# Minibinder edits against a Megasphaera phage replisome organiser domain protein

Target, a phage replisome organiser domain protein from Megasphaera: MSKNKRWYFIKLPEDFLESDPIEWLLTQDEGGNYFSMYILLCKIALNTEGRLVRLLGDVEVPYTPEDLSHKVRMSSSTVKVGVDTLLKAGLLSWIEPQILYITHFEMLVGSETDSARRMRKQRHNASSRASMRKLRAQQRKSLPPGQK

Starting binder: MRRRRRRRRDDDDDDDEDTAELLRQIIRLAAKKIERLMRRPGDNEEVKAQVRRLVKVLVRLIRILLRSQ

A model of the two together, with the target as the first chain:
């Protein structure tokens, strides 16, 4: 019962792919890779309000390129170039000397209560598991498509 | 920190759900943009390039997000 708990999630605005920074990014060499990096960084920063930091107790420790490399599963050199590219696009910014921030992160966040989250998760998980199990069984055993 | 292992199932399910939701959002927005691009007459090569970039992004993102769970 720790306080009025709301669950935060990434909610992309309807015009997300229409913004100039995103369109510019996608035209760059390796732009799709850097776009994927940006999406993963948004997910990583979700519980720290857009700051790319590790929480050690109450202390925020900035992620290094090597830390991010492991989290996004890209080489440290790719992360360094990608972060520089995202900074040029204005999709990332510096706060404090060494903390990267998702620019306008508040525009990318939604929230829901625990009850609403549990209901959505329960519905999606059941549907997805059932669909995948049925597809795999049909592919391997040629079962009648009665569950289709 | 180590006690996180006892709650790994619930945390894994929440992370998978957040990942799936984010992926669904990107797929929907990309499909919507591709549909608009395909409706434009006369700019075939530029339209194709934009569509290919969006498709490549979707494929790459799906692989990364699903592997990271």
């Amino acid at each position: 019962m720790s306080k009025n708990k709301r669950w935060y999630f990434i909610k992309l605005p309807e015009d997300f792919l229409e913004s100039d920074p995103i369109e510019w990014l996608l035209t760059q060499d390796e732009g799709g890779n850097y776009f994927s990096m940006y999406i993963l960084l948004c997910k990583i920063a979700l519980n720290t309000e857009g700051r790319l930091v590790r929480l050690l107790g109450d202390v925020e420790v900035p992620y290094t390129p090597e830390d991010l490399s492991h989290k996004v599963r890209m080489s440290s050199s790719t992360v360094k170039v990608g972060v520089d590219t995202l900074l040029k696009a204005g999709l990332l910014s510096w706060i404090e000397p060494q903390i990267l921030y998702i620019t306008h992160f508040e525009m990318l966040v939604g929230s829901e209560t625990d009850s609403a989250r549990r209901m959505r998760k329960q519905r999606h998980n059941a549907s997805s598991r059932a669909s995948m199990r049925k597809l795999r069984a049909q592919q391997r055993k040629s079962l009648p498509p009665g569950q289709k | 920190m180590r006690r996180r292992r006892r709650r790994r199932r619930d945390d894994d399910d929440d992370d998978d759900e957040d990942t799936a939701e984010l992926l669904r959002q990107i797929i929907r927005l990309a499909a919507k943009k591709i549909e608009r691009l395909m409706r434009r007459p006369g700019d075939n090569e530029e339209v194709k390039a934009q569509v290919r970039r969006l498709v490549k992004v979707l494929v790459r993102l799906i692989r990364i997000l699903l592997r990271s769970q």

All structures and effects on binding are computed predictions, not measurements, and may be mistaken.

## The faces of the two binder helices

The D15E, R60K and R67F variant was predicted to bind about as well as the starting design, which remained the parent sequence. In helix 1, Glu15 lost the salt bridge that Asp15 had made to target Lys43. In helix 2, Lys60 stayed against target Asn33 and added a hydrogen bond, while Phe67 gave up a backbone hydrogen bond with target Arg73. These changes were either minor or offset one another.

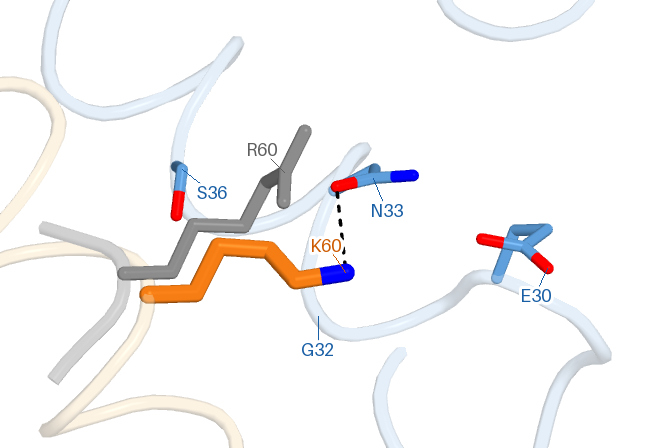
R60K near target Gly32, Asn33 and Ser36, with the old side chain gray, the new one orange and target residues blue. These views use one predicted model apiece and draw its polar contacts as dashes; the text follows the consensus of the predictions, so the two can differ.

For D13R, E17D and R28Y, modelled binding persisted essentially unchanged, and the parent sequence was kept. Arg13 placed a positive charge near target Lys121. The shorter Asp17 lost Glu17's salt bridge to target Arg120, and Tyr28 lost Arg28's to target Glu14, suggesting that neither pair was essential.

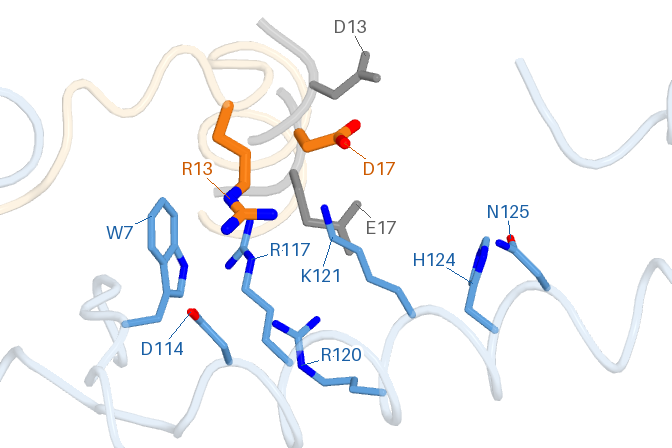
E17D and D13R near target Arg117, Arg120, Lys121 and His124.

Introducing D10N, I26M and V57K gave a large predicted decline in binding, and the variant could not be placed reliably on the target. In the parent sequence, Asp10 had only grazed the target, whereas Ile26 had rested against target Leu12 and Ile39, and Val57 against target Phe35. Putting a charged lysine beside that aromatic ring was a plausible cause, though it was not tested alone.

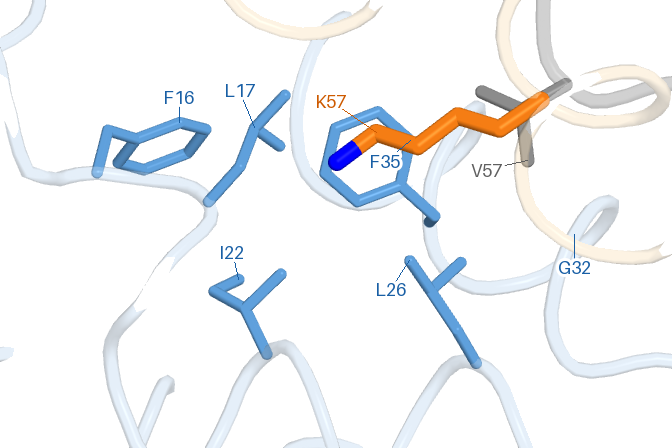
V57K, laid onto the earlier design's pose, near target Leu26, Gly32 and Phe35.

With E17D, R24A and K33F, computed binding was sharply down. The binder adopted a different pose, without the earlier contacts of Glu17 and Arg24 around target His124. Phe33 could not replace Lys33's salt bridge to target Glu23 or its hydrogen bond to the backbone of target Leu17. Since E17D had been tolerated in another combination, the other two edits were the likelier causes.

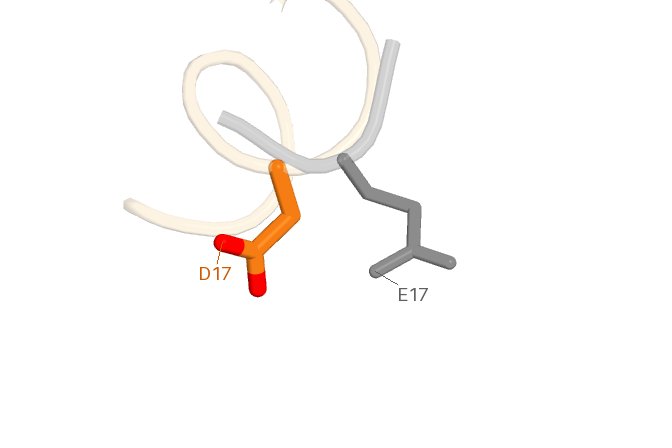
E17D, with the old binder laid onto the new pose and no target residue close enough to be drawn.

## Helix 1 along the target's strand and Lys43

Making D18Q, A30L and I64L together was expected to improve binding, and this variant became the parent sequence. Gln18 exchanged Asp18's salt bridge with target Arg117 for a hydrogen bond to the backbone of target Tyr8, a strand residue. Leu30 reached target Leu17, which alanine had scarcely met, while Leu64 drew back from target Leu40. Binder Ile26 also gained contact with target Phe16 and Phe35. Better nonpolar coverage may have helped, but no single edit could be credited.

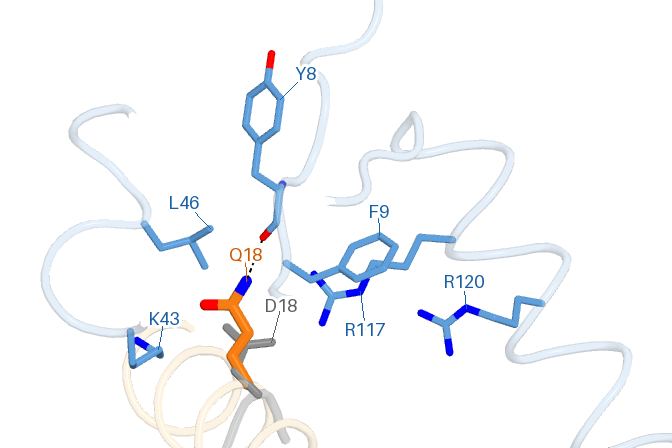
D18Q near target Tyr8, Phe9, Lys43 and Arg117.

The interaction modelled for D15Q and T19D lost strength against the parent sequence. The salt bridge to target Lys43 moved from binder position 15 to the new Asp19, about a helical turn away. The pose shifted, and binder Ile26 left target Phe16 and Phe35. Relocating the charge may have pulled the helix out of a better alignment.

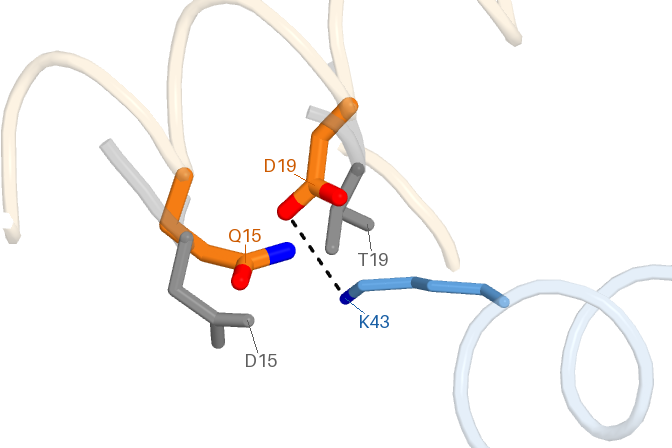
T19D and D15Q near target Lys43.

The Q25L, R53L and L54P variant was predicted to be far less able to bind, and no dependable complex emerged. Binder Gln25 had hydrogen-bonded to the backbone of target Ile10 and Leu12, and binder Arg53 to that of target Leu26. Leucine side chains can make no such bonds. Proline at position 54, previously marginal to the interface, may also have distorted helix 2.

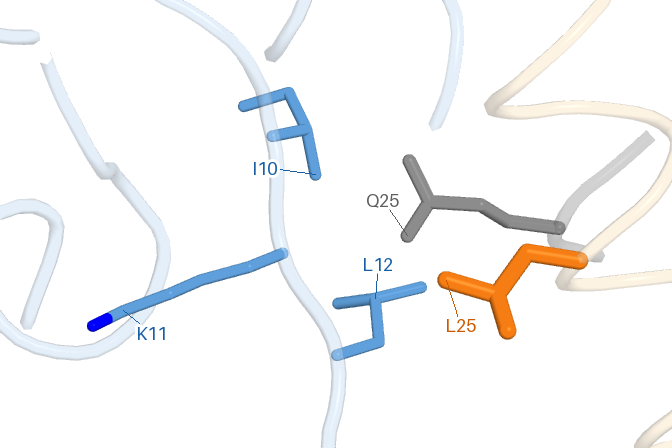
Q25L near target Ile10, Lys11 and Leu12.

## Helix 2 around Val57 and Arg60

For R28N, R53W and V57N, computed binding deteriorated greatly. Binder position 28 was not engaged before or after. Trp53 lay against target Asp29 instead of bonding to the Leu26 backbone. Asn57 gained a hydrogen bond to the backbone of target Gly32 but lost valine's contact with target Phe35. As with lysine, a polar residue seemed ill suited here, although the change at position 53 could also have been responsible.

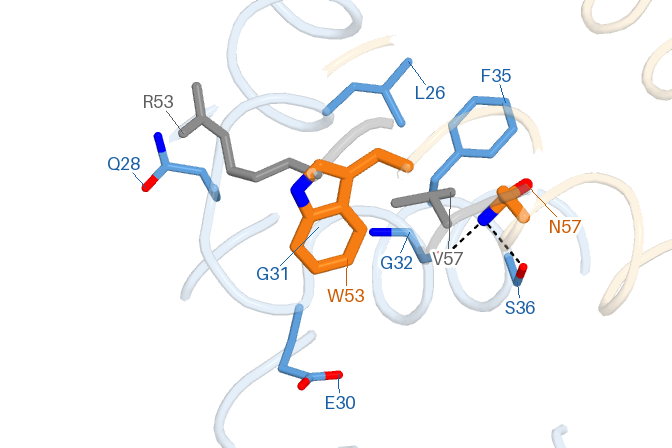
R53W and V57N near target Leu26, Gly32 and Phe35.

Introducing R28A, K32H and V57I brought a decline in predicted binding. Binder positions 28 and 32 had no lasting contacts in either form, and Ile57 met target Gly32 and Phe35 just as valine had. The contacts did not explain the loss.

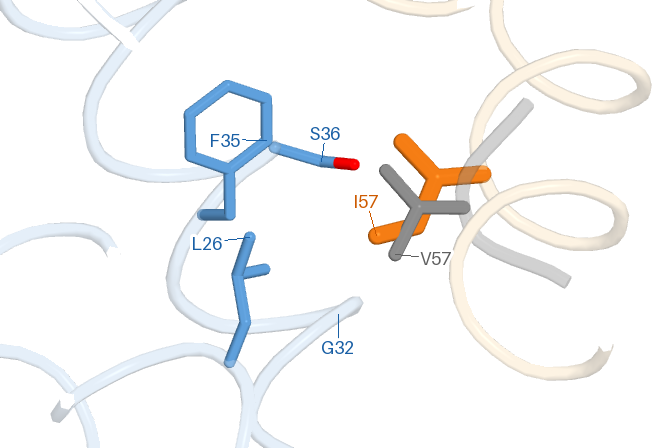
V57I near target Leu26, Gly32, Phe35 and Ser36.

With D14P and R60E, modelled binding was flat, and the parent sequence stood. Pro14, in helix 1, traded Asp14's salt bridge with target Arg117 for contact with target Trp7. Glu60 lost what little contact Arg60 had made around target Asn33. Tolerance of both a proline and a charge reversal suggested that these positions were peripheral.

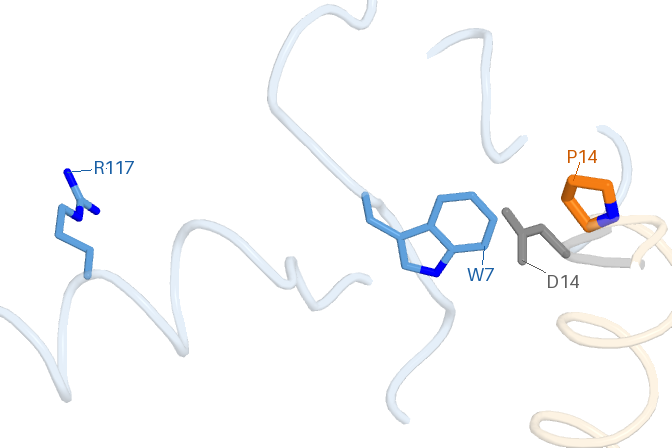
D14P near target Trp7 and Arg117.

## The middle of helix 1

Making I26A and K32R was expected to improve binding, and both edits entered the parent sequence. Ala26 gave up most of isoleucine's contact with target Leu12, Phe16, Phe35 and Ile39, while Arg32 formed a salt bridge to target Glu14 that Lys32 had not been holding. Binder Leu29 gained target Phe16, and binder Lys33 recovered a hydrogen bond to the target Leu17 backbone. The smaller residue may have let the helix settle differently, or the new charge pair may have outweighed the lost contacts.

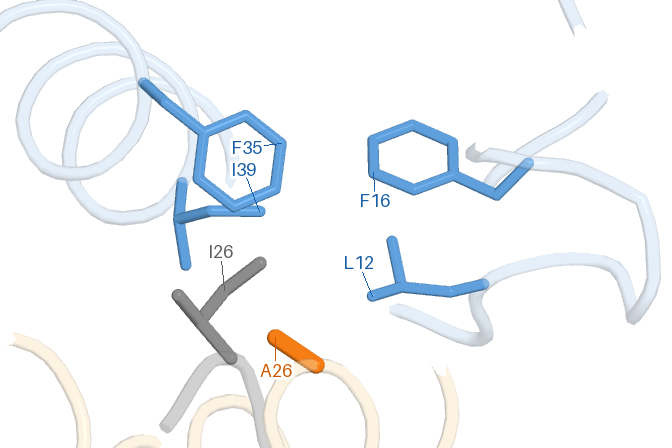
I26A near target Leu12, Phe16, Phe35 and Ile39.

## The polar part of helix 1 and the chain ends

The interaction computed for D14E and T19E kept roughly the strength of the parent sequence, and the edits were not adopted. Glu14 retained the salt bridge to target Arg117 but not that to Lys121. Glu19 reached target Leu40 and Lys43 and paired with target Arg73, where threonine had made little contact. These additions brought no evident net benefit.

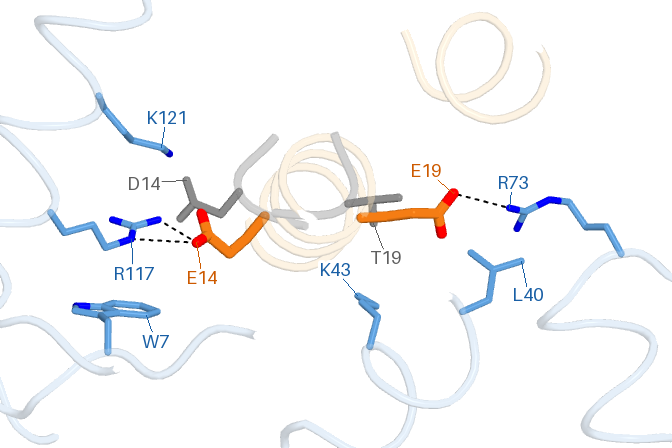
D14E and T19E near target Leu40, Lys43, Arg73, Arg117 and Lys121.

The D14E and Q69L variant was predicted to be about as able to bind, leaving the parent sequence in place. The pose shifted, but Glu14 paired with both target Arg117 and Lys121, as aspartate had. The binder's terminal position 69 stayed out of the interface. Either acid therefore appeared adequate at position 14.

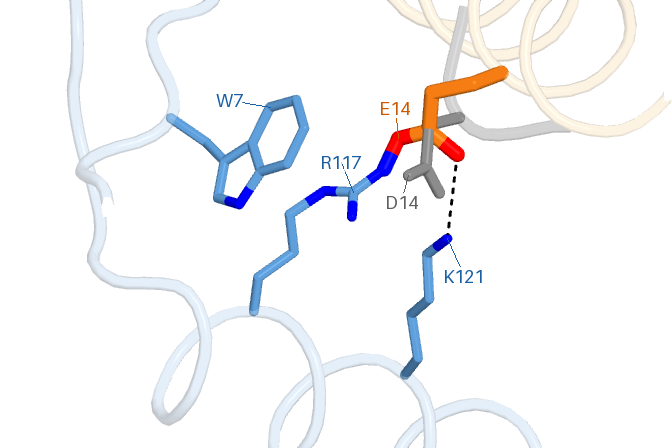
D14E near target Trp7, Arg117 and Lys121.

For Q25Y and Q69D, modelled binding deteriorated. Tyr25 kept a hydrogen bond to the backbone of target Leu12 but lost the one to Ile10, and binder Leu29 parted from target Phe16. Position 69 again lay outside the interface, so Q25Y was the likelier cause. A glutamine amide can both donate and accept hydrogen bonds, and it apparently fitted this stretch of backbone better than the bulky ring did.

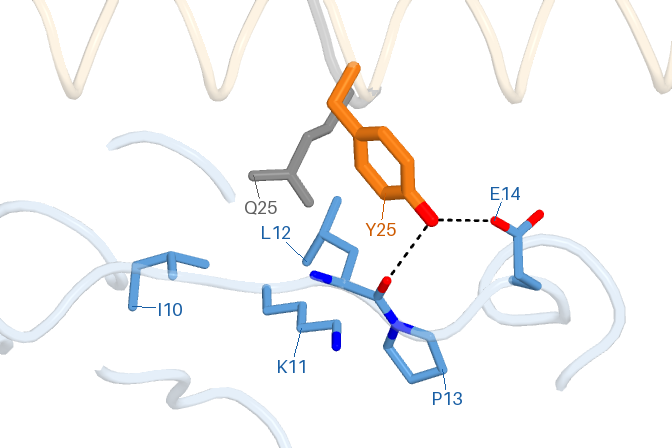
Q25Y near target Ile10, Lys11, Leu12 and Glu14.

Introducing R3A and D15E gave no appreciable shift in predicted binding, and neither edit was kept. Binder position 3 was unengaged with either side chain. Glu15 again lost the salt bridge to target Lys43, only brushing it and Asn47, which supported the view that this pair was dispensable.

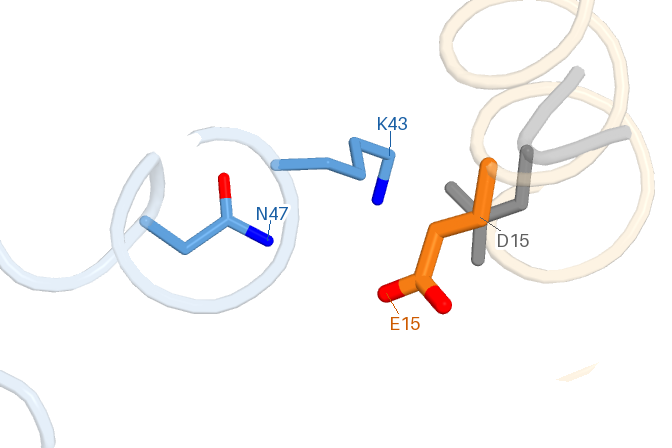
D15E near target Lys43 and Asn47.

With M1S and Q69L, computed binding was level with the parent sequence, which was retained. Neither end of the binder held on to the target before or after, consistent with the lack of effect.

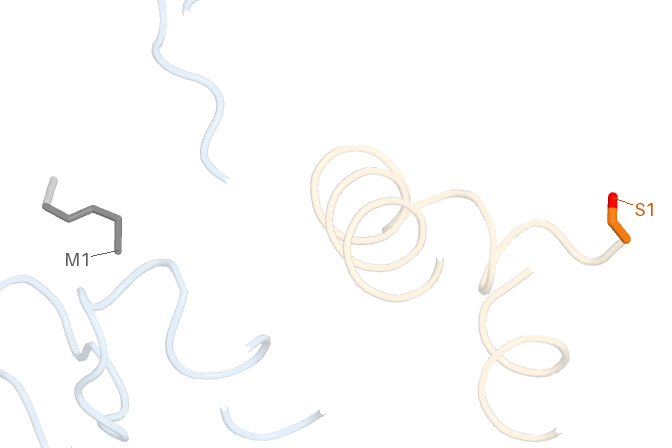
M1S, with the old binder laid onto the new pose and no target residue close enough to be drawn.

## The final sequence and its interface

The best design carried D18Q, I26A, A30L, K32R and I64L. It was predicted to bind better than the starting design, with a confidently modelled interface.

Final binder: MRRRRRRRRDDDDDDDEQTAELLRQAIRLLARKIERLMRRPGDNEEVKAQVRRLVKVLVRLIRLLLRSQ

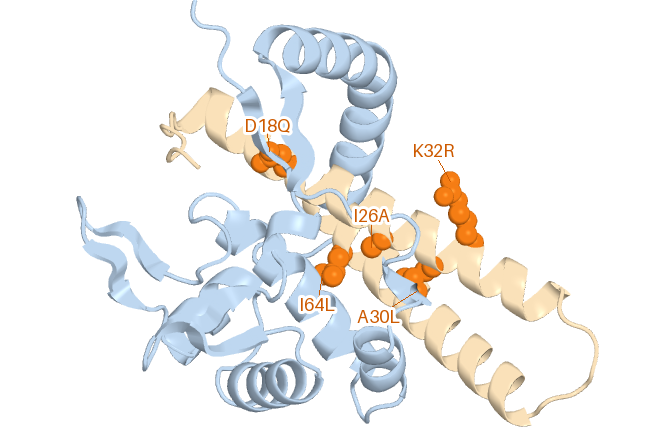
The final complex, with the target pale blue, the binder pale orange and side chains that differ from the start as orange spheres.

The predictions favored a nonpolar face on binder helix 1, with Leu22, Leu29 and Leu30 covering target Ile10, Leu12, Phe16, Leu17 and Ile39. Alanine sufficed at position 26 when accompanied by Arg32. Glutamines at binder positions 18 and 25 bonded to the target backbone at Tyr8, Ile10 and Leu12, and basic residues at 32, 33 and 36 met target Glu14, Glu18 and Glu23. On helix 2, the models favored Arg53 for the target Leu26 backbone and a compact valine at 57 against target Gly32 and Phe35.

Binder positions 14 and 60 and the chain ends were more permissive, and extra salt bridges did not reliably help. The predictions argued against replacing Gln25, Lys33 or Arg53 with nonpolar or aromatic residues, making position 57 polar or larger, putting proline at 54, or moving the acid from 15 to 19. Each caution came from combined edits, so individual contributions remained uncertain.